# Reading a nanobody interface on a DprA-like protein

The binder covers a mixed surface on DprA-like DNA processing chain A from Microbacteriaceae. A helix presents a phenylalanine beside an aspartate, neighbouring strands add hydrophobic side chains, and loops offer backbone groups and another aspartate for hydrogen bonding.

Target sequence: MSVRVLITGSREIKQRSTVAAAITQTWVDFGRQPLTVIHGNARGADKLAGQVARDNRGRATEEIHPAIWQPEGPNGPTDKLAGFTRNQKMVDLGADICLAFLKEGERNSGTRDCIRRAMKAGINVFETWEAADHVVVARNGATR

Starting nanobody (VHH): EVQLVESGGGLVQAGGSLRLSCVASGITSNSRFNAWYRQPPGNERDWVATITWRNTFYADSVKGRFTVSRDNAKNTLYLQMNSLEPEDTATYYCWDFQNNIWGQGTLVTVSS

A model of the two together, with the target as the first chain:
């Protein structure tokens, strides 16, 4: 039986190491039990989480739920709510834990929506923040 | 501030049973992600069992003998330990994943 890990996060998450560290820590925290990494295959956090899972196939598998933006086909109208519908579907399928990856300086609207749905369902959410792309972090202690 | 306090440890003969409790205090939390670890004398801390809001997970060495459960109204995590073996001798710790907080431990000694 695998541990079901729901991934949600900003499309602006760029550091694979941040995503990998959170997934690895989850694996350790569950006594190194196999993981099912659940994500929507959006760019950013989802794609990175998928890469981490594929690079660790002995310990992790993927469960992918892409949003269906054009349910009537490529010539049909865009369903502007598809991302929210997909988030609710993933939550309804159930997870043991949710890893949320947020980007400083962004609104993180889709991620916050998924967090809210996960919390309402009783799924514990662990947030990880990535610094804004243009924030210089190399400071001496005199500034902060 | 979250604080975890384990209790229920003691001396028991092989084949016996004990029930450990872990009471969380200090803040209101809806966390349902808790674990038991144990540290045998002179050894590293080993994972024993984890409970989430929907599932339980066990180390192979304790499957079928130990049961983790949680009483959310009392904010208390339990570990029911049956068919105890001398190899189960350890200090048992509870852990709250959400807050990354450990209890102080309760000693279980299983004599042959």
């Amino acid at each position: 039986m695998s541990v079901r890990v729901l991934i949600t996060g900003s499309r602006e998450i760029k550091q694979r190491s941040t995503v990998a560290a959170a997934i690895t820590q989850t694996w350790v925290d569950f006594g190194r039990q196999p993981l099912t990494v659940i994500h929507g295959n959006a760019r950013g956090a989802d794609k990175l989480a998928g890469q981490v899972a594929r690079d660790n196939r002995g310990r992790a598998t993927e469960e992918i739920h892409p949003a269906i933006w054009q349910p009537e086909g490529p010539n049909g109208p865009t369903d502007k709510l598809a991302g929210f519908t997909r988030n609710q579907k993933m939550v309804d399928l159930g997870a043991d834990i949710c890893l949320a990856f947020l980007k400083e300086g962004e609104r993180n609207s889709g991620t916050r929506d998924c967090i809210r749905r996960a919390m309402k369902a009783g799924i514990n959410v662990f947030e990880t923040w990535e610094a804004a792309d243009h924030v210089v972090v190399a400071r001496n202690g005199a500034t902060r | 501030e979250v604080q975890l306090v384990e209790s229920g440890g003691g001396l028991v003969q092989a084949g016996g049973s004990l029930r450990l409790s872990c009471v969380a205090s200090g803040i209101t939390s809806n966390s349902r992600f808790n674990a038991w670890y144990r540290q045998p004398p002179g050894n590293e801390r080993d994972w024993v069992a984890t409970i989430t809001w929907r599932n339980t997970f066990y180390a192979d060495s304790v499957k079928g003998r130990f049961t983790v459960s949680r009483d959310n109204a009392k904010n208390t995590l339990y570990l029911q330990m049956n068919s105890l073996e001398p190899e189960d001798t350890a200090t048992y710790y509870c852990w709250d994943f959400q807050n990354n907080i450990w209890g102080q431990g309760t000693l279980v000694t299983v004599s042959s």

Residues are numbered sequentially along each chain, not by an antibody scheme. All structures and outcomes here are computational predictions, with nothing measured experimentally.

At the start, binder residues Phe33, Trp47, Thr50, Thr52 and Phe57 gather around target Phe30. Of the binder's three recognition loops, CDR1 reaches target Asn124, CDR2 covers target Asp96, and CDR3 lies against target Asp29. Each trial mutates the baseline, the best design so far, and is compared with it.

## Trial 1: R32L/F33W/F57W

R32L/F33W/F57W is far inferior by the score. In the baseline, binder Arg32 makes a backbone hydrogen bond to target Asn124, while binder Phe33 and Phe57 both rest on target Phe30. The mutant cannot be placed reliably, so its contacts are unknown. The larger tryptophans may crowd the interface, but no mutation can be blamed individually.

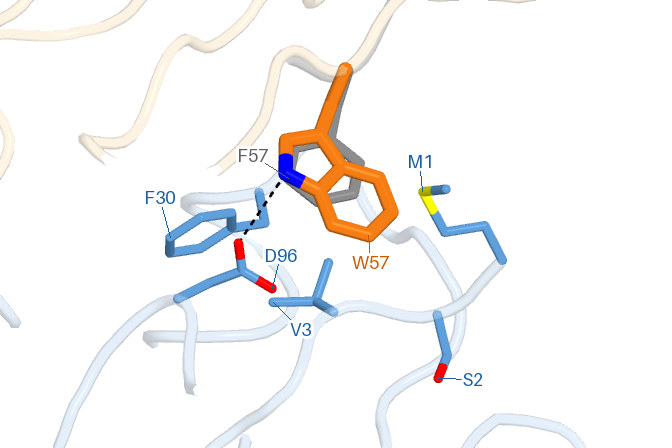
F57W, with the old side chain in gray, the new one in orange, and target Met1, Ser2, Val3, Phe30 and Asp96 in blue. Each close-up shows one of several predicted models, with close polar atoms joined by dashes; only those that persist from model to model count as bonds in the text.

## Trial 2: S31L/T50V/T52S

By the score, S31L/T50V/T52S is inferior by a wide margin. Binder Ser31 originally grazes target Asn124. Both CDR2 threonines touch target Phe30, and Thr52 also hydrogen-bonds to target Asp96. Valine replaces a hydroxyl with a methyl and serine drops a methyl, yet these modest changes, together with the new leucine, leave no dependable binding geometry to interpret.

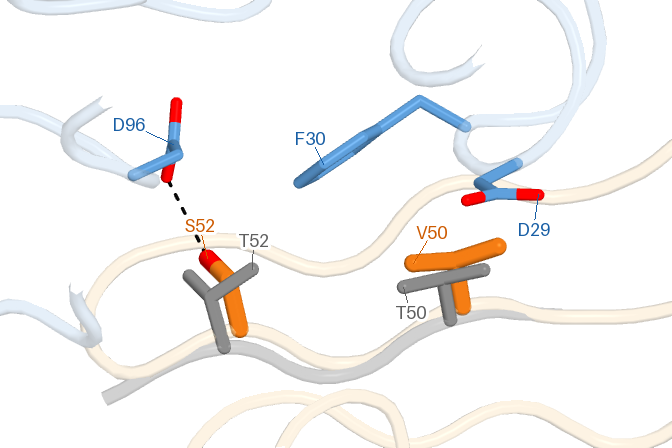
T52S and T50V beside target Asp29, Phe30 and Asp96.

## Trial 3: F97R

F97R is superior by the score and becomes the baseline. In CDR3, Phe97 lies against target Asp29, Ile97 and Phe126. Arginine gives up the isoleucine contact, keeps the others and forms a salt bridge with Asp29. The likely gain is a positive partner for a carboxylate that previously faced an uncharged ring.

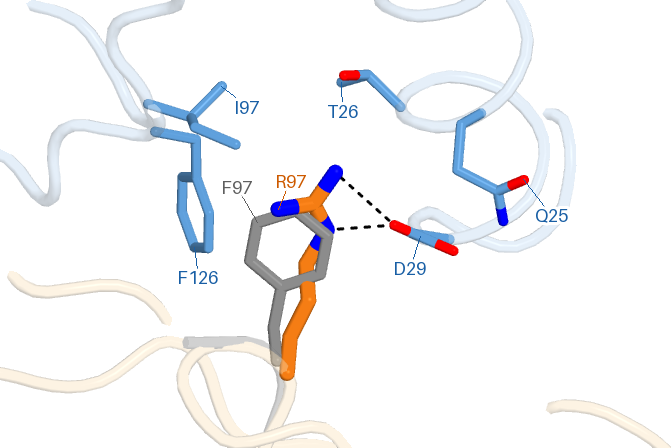
F97R among target Gln25, Thr26, Asp29, Ile97 and Phe126.

## Trial 4: T52S/N55R/R97L

T52S/N55R/R97L proves far inferior by the score. Binder Ser52 preserves the threonine's contacts, and Arg55 trades a contact with target Met1 for a hydrogen bond to the Ser2 backbone and a salt bridge with Asp96, though it nears the target's positive Arg4.

Meanwhile, binder Leu97 touches target Asp29 and Phe30 without a salt bridge, and binder Trp53 switches its hydrogen bond from the backbone of target Ala95 to that of Ala121. The lost charge pair and the CDR2 rearrangement may outweigh the additions.

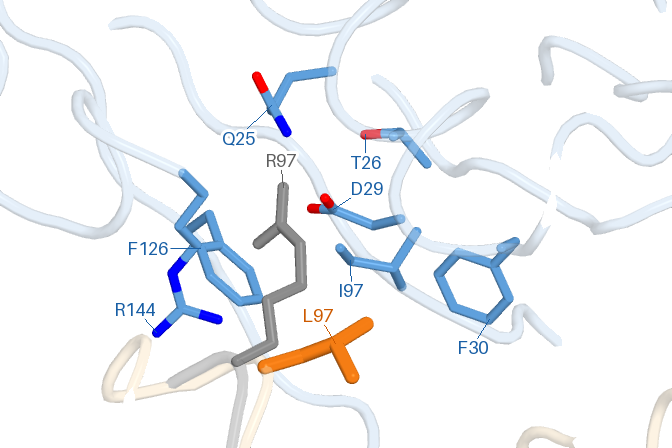
R97L with nearby target residues, including Asp29, Phe30, Ile97 and Phe126.

## Trial 5: F57V

F57V leaves the design far inferior by the score. The binder's Phe57 ring, in CDR2, spans target Met1, Val3, Phe30 and Asp96. With valine, the model finds no trustworthy placement for the nanobody. A short, branched side chain probably cannot bridge this largely hydrophobic patch.

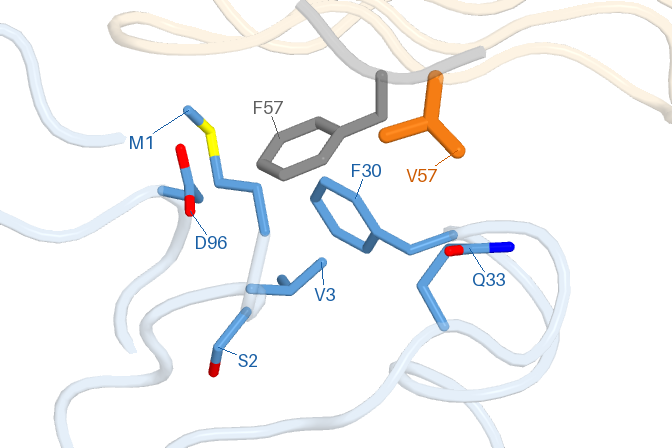
F57V facing target residues that include Met1, Val3, Phe30 and Asp96.

## Trial 6: F33L/W53F/R97P

The combination F33L/W53F/R97P is greatly inferior by the score. Binder residue 33 loses its current partners, target Phe30 and Phe126. Binder Phe53 still touches target Gly122, but leaves Ile123 and lacks the indole NH that lets tryptophan hydrogen-bond to the target's Ala95 backbone. Proline removes the salt bridge to target Asp29, and binder Gln98 loses its hydrogen bond to target Asn124. With losses in every recognition loop, the causes cannot be separated.

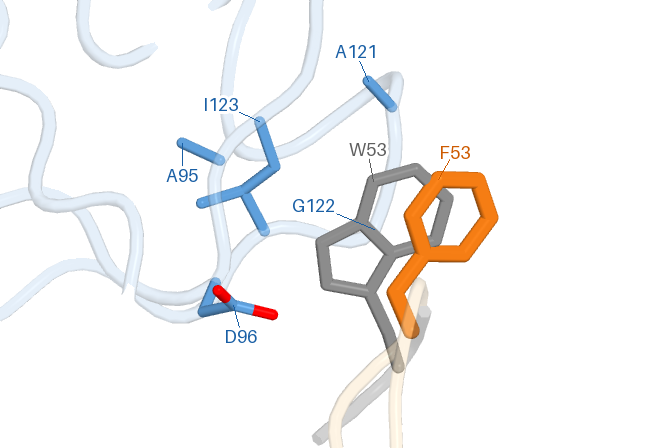
W53F near target Ala95, Asp96, Ala121, Gly122 and Ile123.

## Trial 7: N55L

With N55L, the design is far inferior by the score. Binder Asn55, in CDR2, simply rests against target Met1, and the leucine variant yields no reliable complex. That contact does not explain the result, since leucine should suit a methionine neighbour. Asparagine may instead support the shape of the loop.

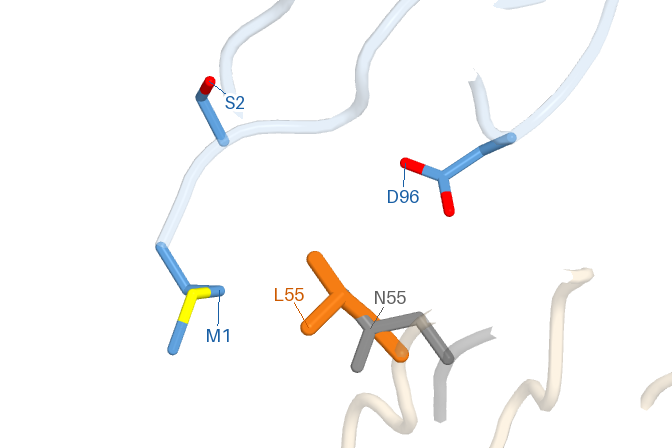
N55L alongside target Met1, Ser2 and Asp96.

## Trial 8: S31N/F33I/N100D

S31N/F33I/N100D is far superior by the score, and all three mutations join F97R in the baseline. Where binder Ser31 only brushes target Asn124, Asn31 lies along Gly122, Ile123 and Asn124 and hydrogen-bonds to the Ile123 backbone. Binder Ile33 keeps target Phe30 and exchanges Phe126 for Ile97 and Asn124.

Binder residue 100 has no lasting target contact before or after, and binder Arg97 and Gln98 both leave target Phe126. A closer CDR1 fit is a plausible explanation, although this trial isolates none of the mutations.

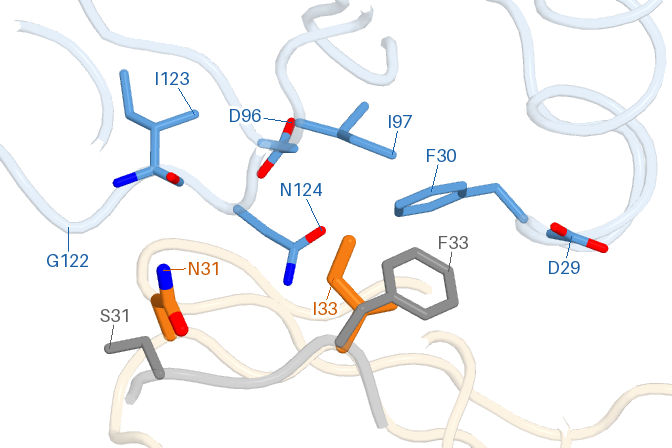
F33I and S31N with target residues including Phe30, Ile97, Gly122, Ile123 and Asn124.

## Trial 9: R54D/F57W/Y58K

R54D/F57W/Y58K comes out far inferior by the score. Binder Arg54 sits near target Arg4, so reversing its charge might seem helpful, but Asp54 loses the packing on target Gly94, Ala95 and Asp96. Binder Trp57 keeps the phenylalanine's partners and adds target Ser2, while Lys58 loses the tyrosine's faint touch on target Gln33. The lost packing may matter more than the gains, which include a hydrogen bond from binder Asn55 to target Asp96.

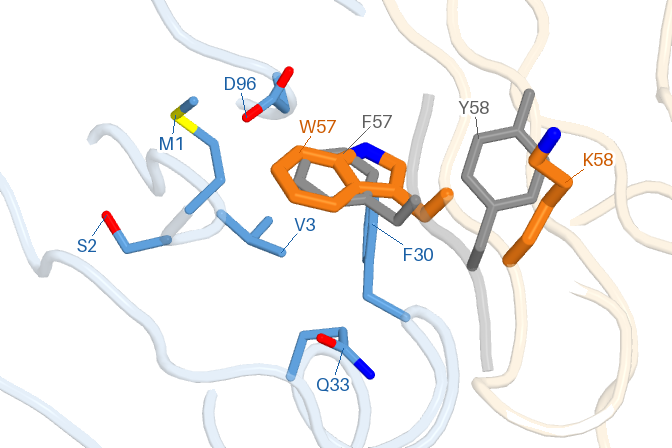
F57W and Y58K beside target Met1, Ser2, Val3, Phe30, Gln33 and Asp96.

## Trial 10: N31E/I33P/F57Y

By the score, N31E/I33P/F57Y is far inferior. Binder Tyr57 retains the ring's contacts and adds a hydrogen bond to target Asp96, but both mutated CDR1 positions disengage from the target. Proline restricts the backbone and has no amide hydrogen, so it may distort the loop and pull its neighbours away.

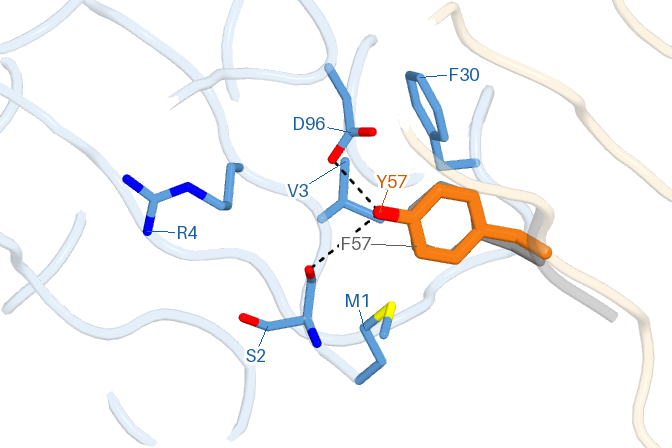
F57Y against target Met1, Ser2, Val3, Arg4, Phe30 and Asp96.

## Trial 11: T50I

T50I is inferior by the score, and the gap is large. Threonine and isoleucine at this CDR2 position both touch target Phe30, so the contacts offer no explanation. The extra bulk or the missing hydroxyl might disturb how the binder's side chains fit around that ring.

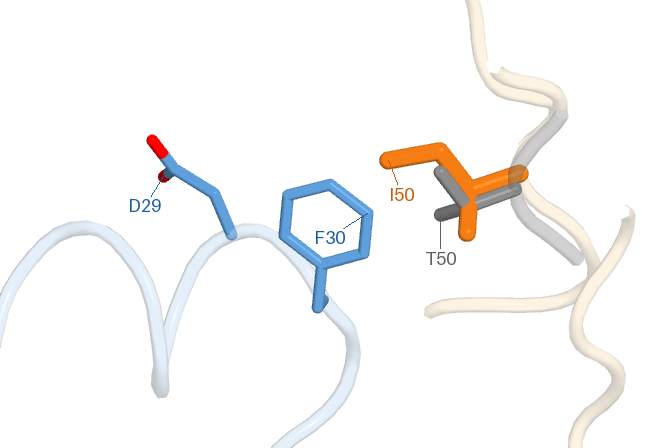
T50I next to target Asp29 and Phe30.

## Trial 12: T52N

T52N gives a design that is far inferior by the score. Binder Asn52 hydrogen-bonds to both the side chain and backbone of target Asp96, which also gains a salt bridge from binder Arg54 and a hydrogen bond from Asn55. However, the threonine's packing on target Phe30 and Asp96 disappears, as does the bond from binder Trp53 to target Ala95. Extra polar interactions apparently do not replace that close fit.

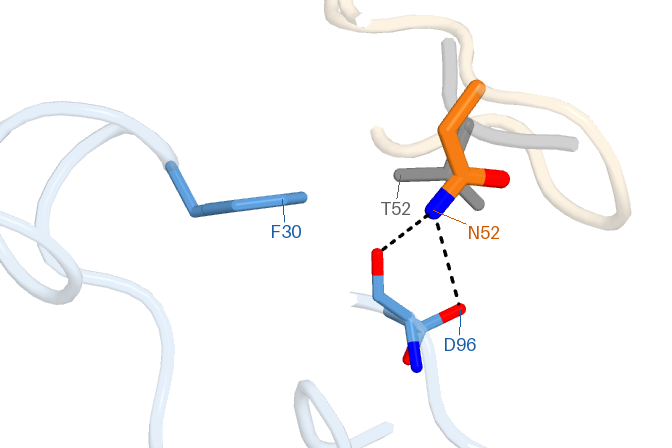
T52N with target Phe30 and Asp96.

## Trial 13: R54H/F57M/Q98F

Together, R54H/F57M/Q98F make the design greatly inferior by the score. Binder His54 touches target Arg4 and Gly94 but leaves Ala95 and Asp96. Binder Met57 misses target Met1 and Val3, and Phe98, like the glutamine before it, only skims the target. The whole nanobody shifts: its Tyr37 gains a hydrogen bond to the target's Asp29 backbone, while its Ile33 loses its packing. The cost probably extends beyond the mutated sites.

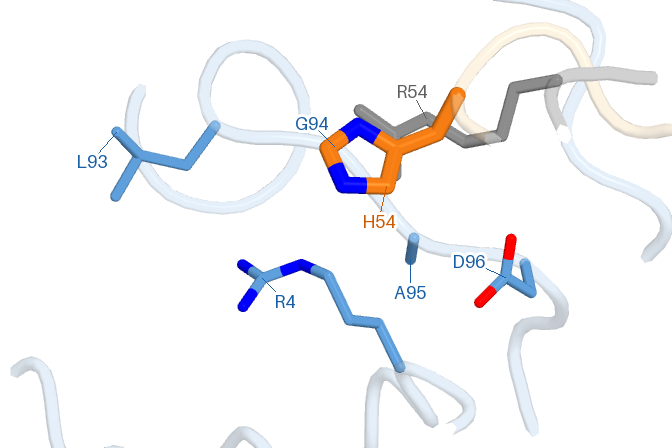
R54H near target Arg4, Leu93, Gly94, Ala95 and Asp96.

## Trial 14: N31E

N31E is about level by the score, so the baseline keeps Asn31. Binder Glu31 still lies along target Gly122, Ile123 and Asn124, with a backbone hydrogen bond to Asn124 replacing the bond to Ile123. Because glutamate alone is tolerated, the drop in trial 10 more likely comes from I33P, F57Y or the combination.

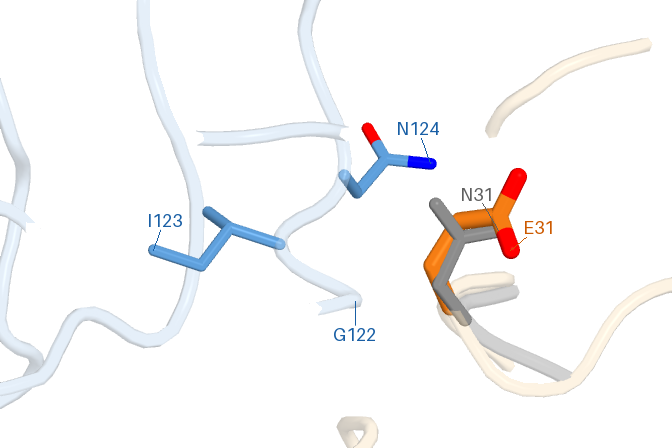
N31E beside target Gly122, Ile123 and Asn124.

## Trial 15: I33T

The I33T variant is far inferior by the score. Binder Thr33 keeps target Phe30 and makes a backbone hydrogen bond to Asn124, but loses the isoleucine's packing on target Ile97 and Asn124. Both side chains branch at the beta carbon, so the difference probably lies in isoleucine's greater reach and hydrophobicity.

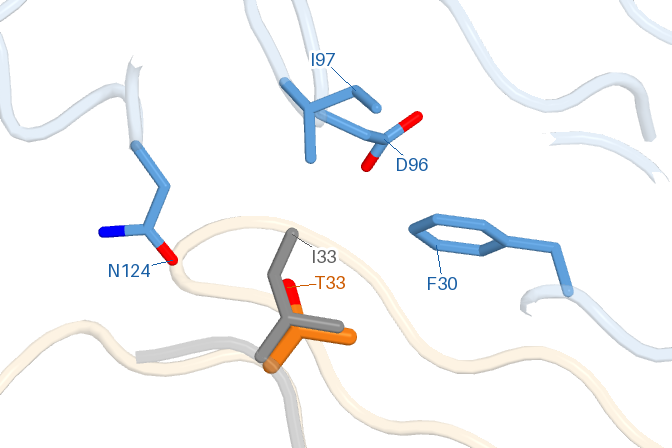
I33T among target Phe30, Asp96, Ile97 and Asn124.

## Trial 16: F57L

F57L is inferior by the score. Binder Leu57 holds on to target Phe30 but no longer reaches Met1, Val3 or Asp96. The penalty is milder than valine's against the earlier baseline, consistent with leucine replacing more of the ring's hydrophobic surface.

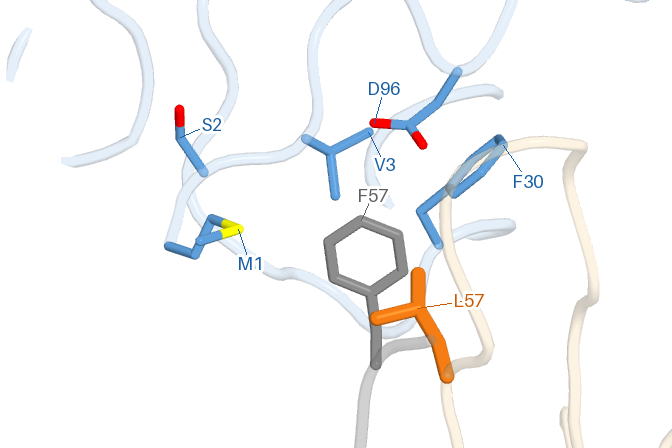
F57L facing target Met1, Ser2, Val3, Phe30 and Asp96.

## The final design and what the target wants

The best design is the one from trial 8, carrying S31N/F33I/F97R/N100D. It is far superior to the starting nanobody by the score, and its interface is predicted with confidence.

Final sequence: EVQLVESGGGLVQAGGSLRLSCVASGITSNNRINAWYRQPPGNERDWVATITWRNTFYADSVKGRFTVSRDNAKNTLYLQMNSLEPEDTATYYCWDRQNDIWGQGTLVTVSS

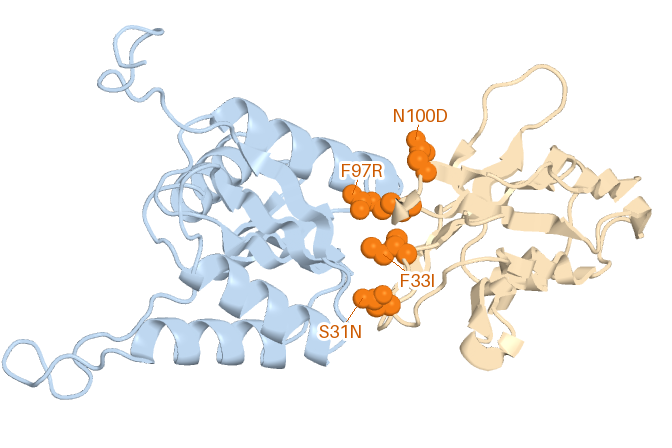
The final complex, with the target in pale blue, the binder in pale orange and the side chains that differ from the start as orange spheres.

The predictions favor close packing around target Phe30, bordered by well-placed polar groups. On the binder, that means phenylalanine at 57, a hydrophobic side chain such as isoleucine at 33, and threonines at 50 and 52, the latter hydrogen-bonded to target Asp96. They also favor arginine at 97, paired with target Asp29, and asparagine or glutamate at 31, along target Gly122 to Asn124. Binder Asn55 is preferred to leucine for reasons that remain unclear.

The binder's Trp53 and Arg54 appear useful, though they are changed only alongside other residues, and its Trp47 and Trp95 make contact but are untested. The predictions argue against shrinking binder residue 57, putting a small polar side chain at 33, enlarging 50 to isoleucine, or trading packing around target Phe30 for extra hydrogen bonds.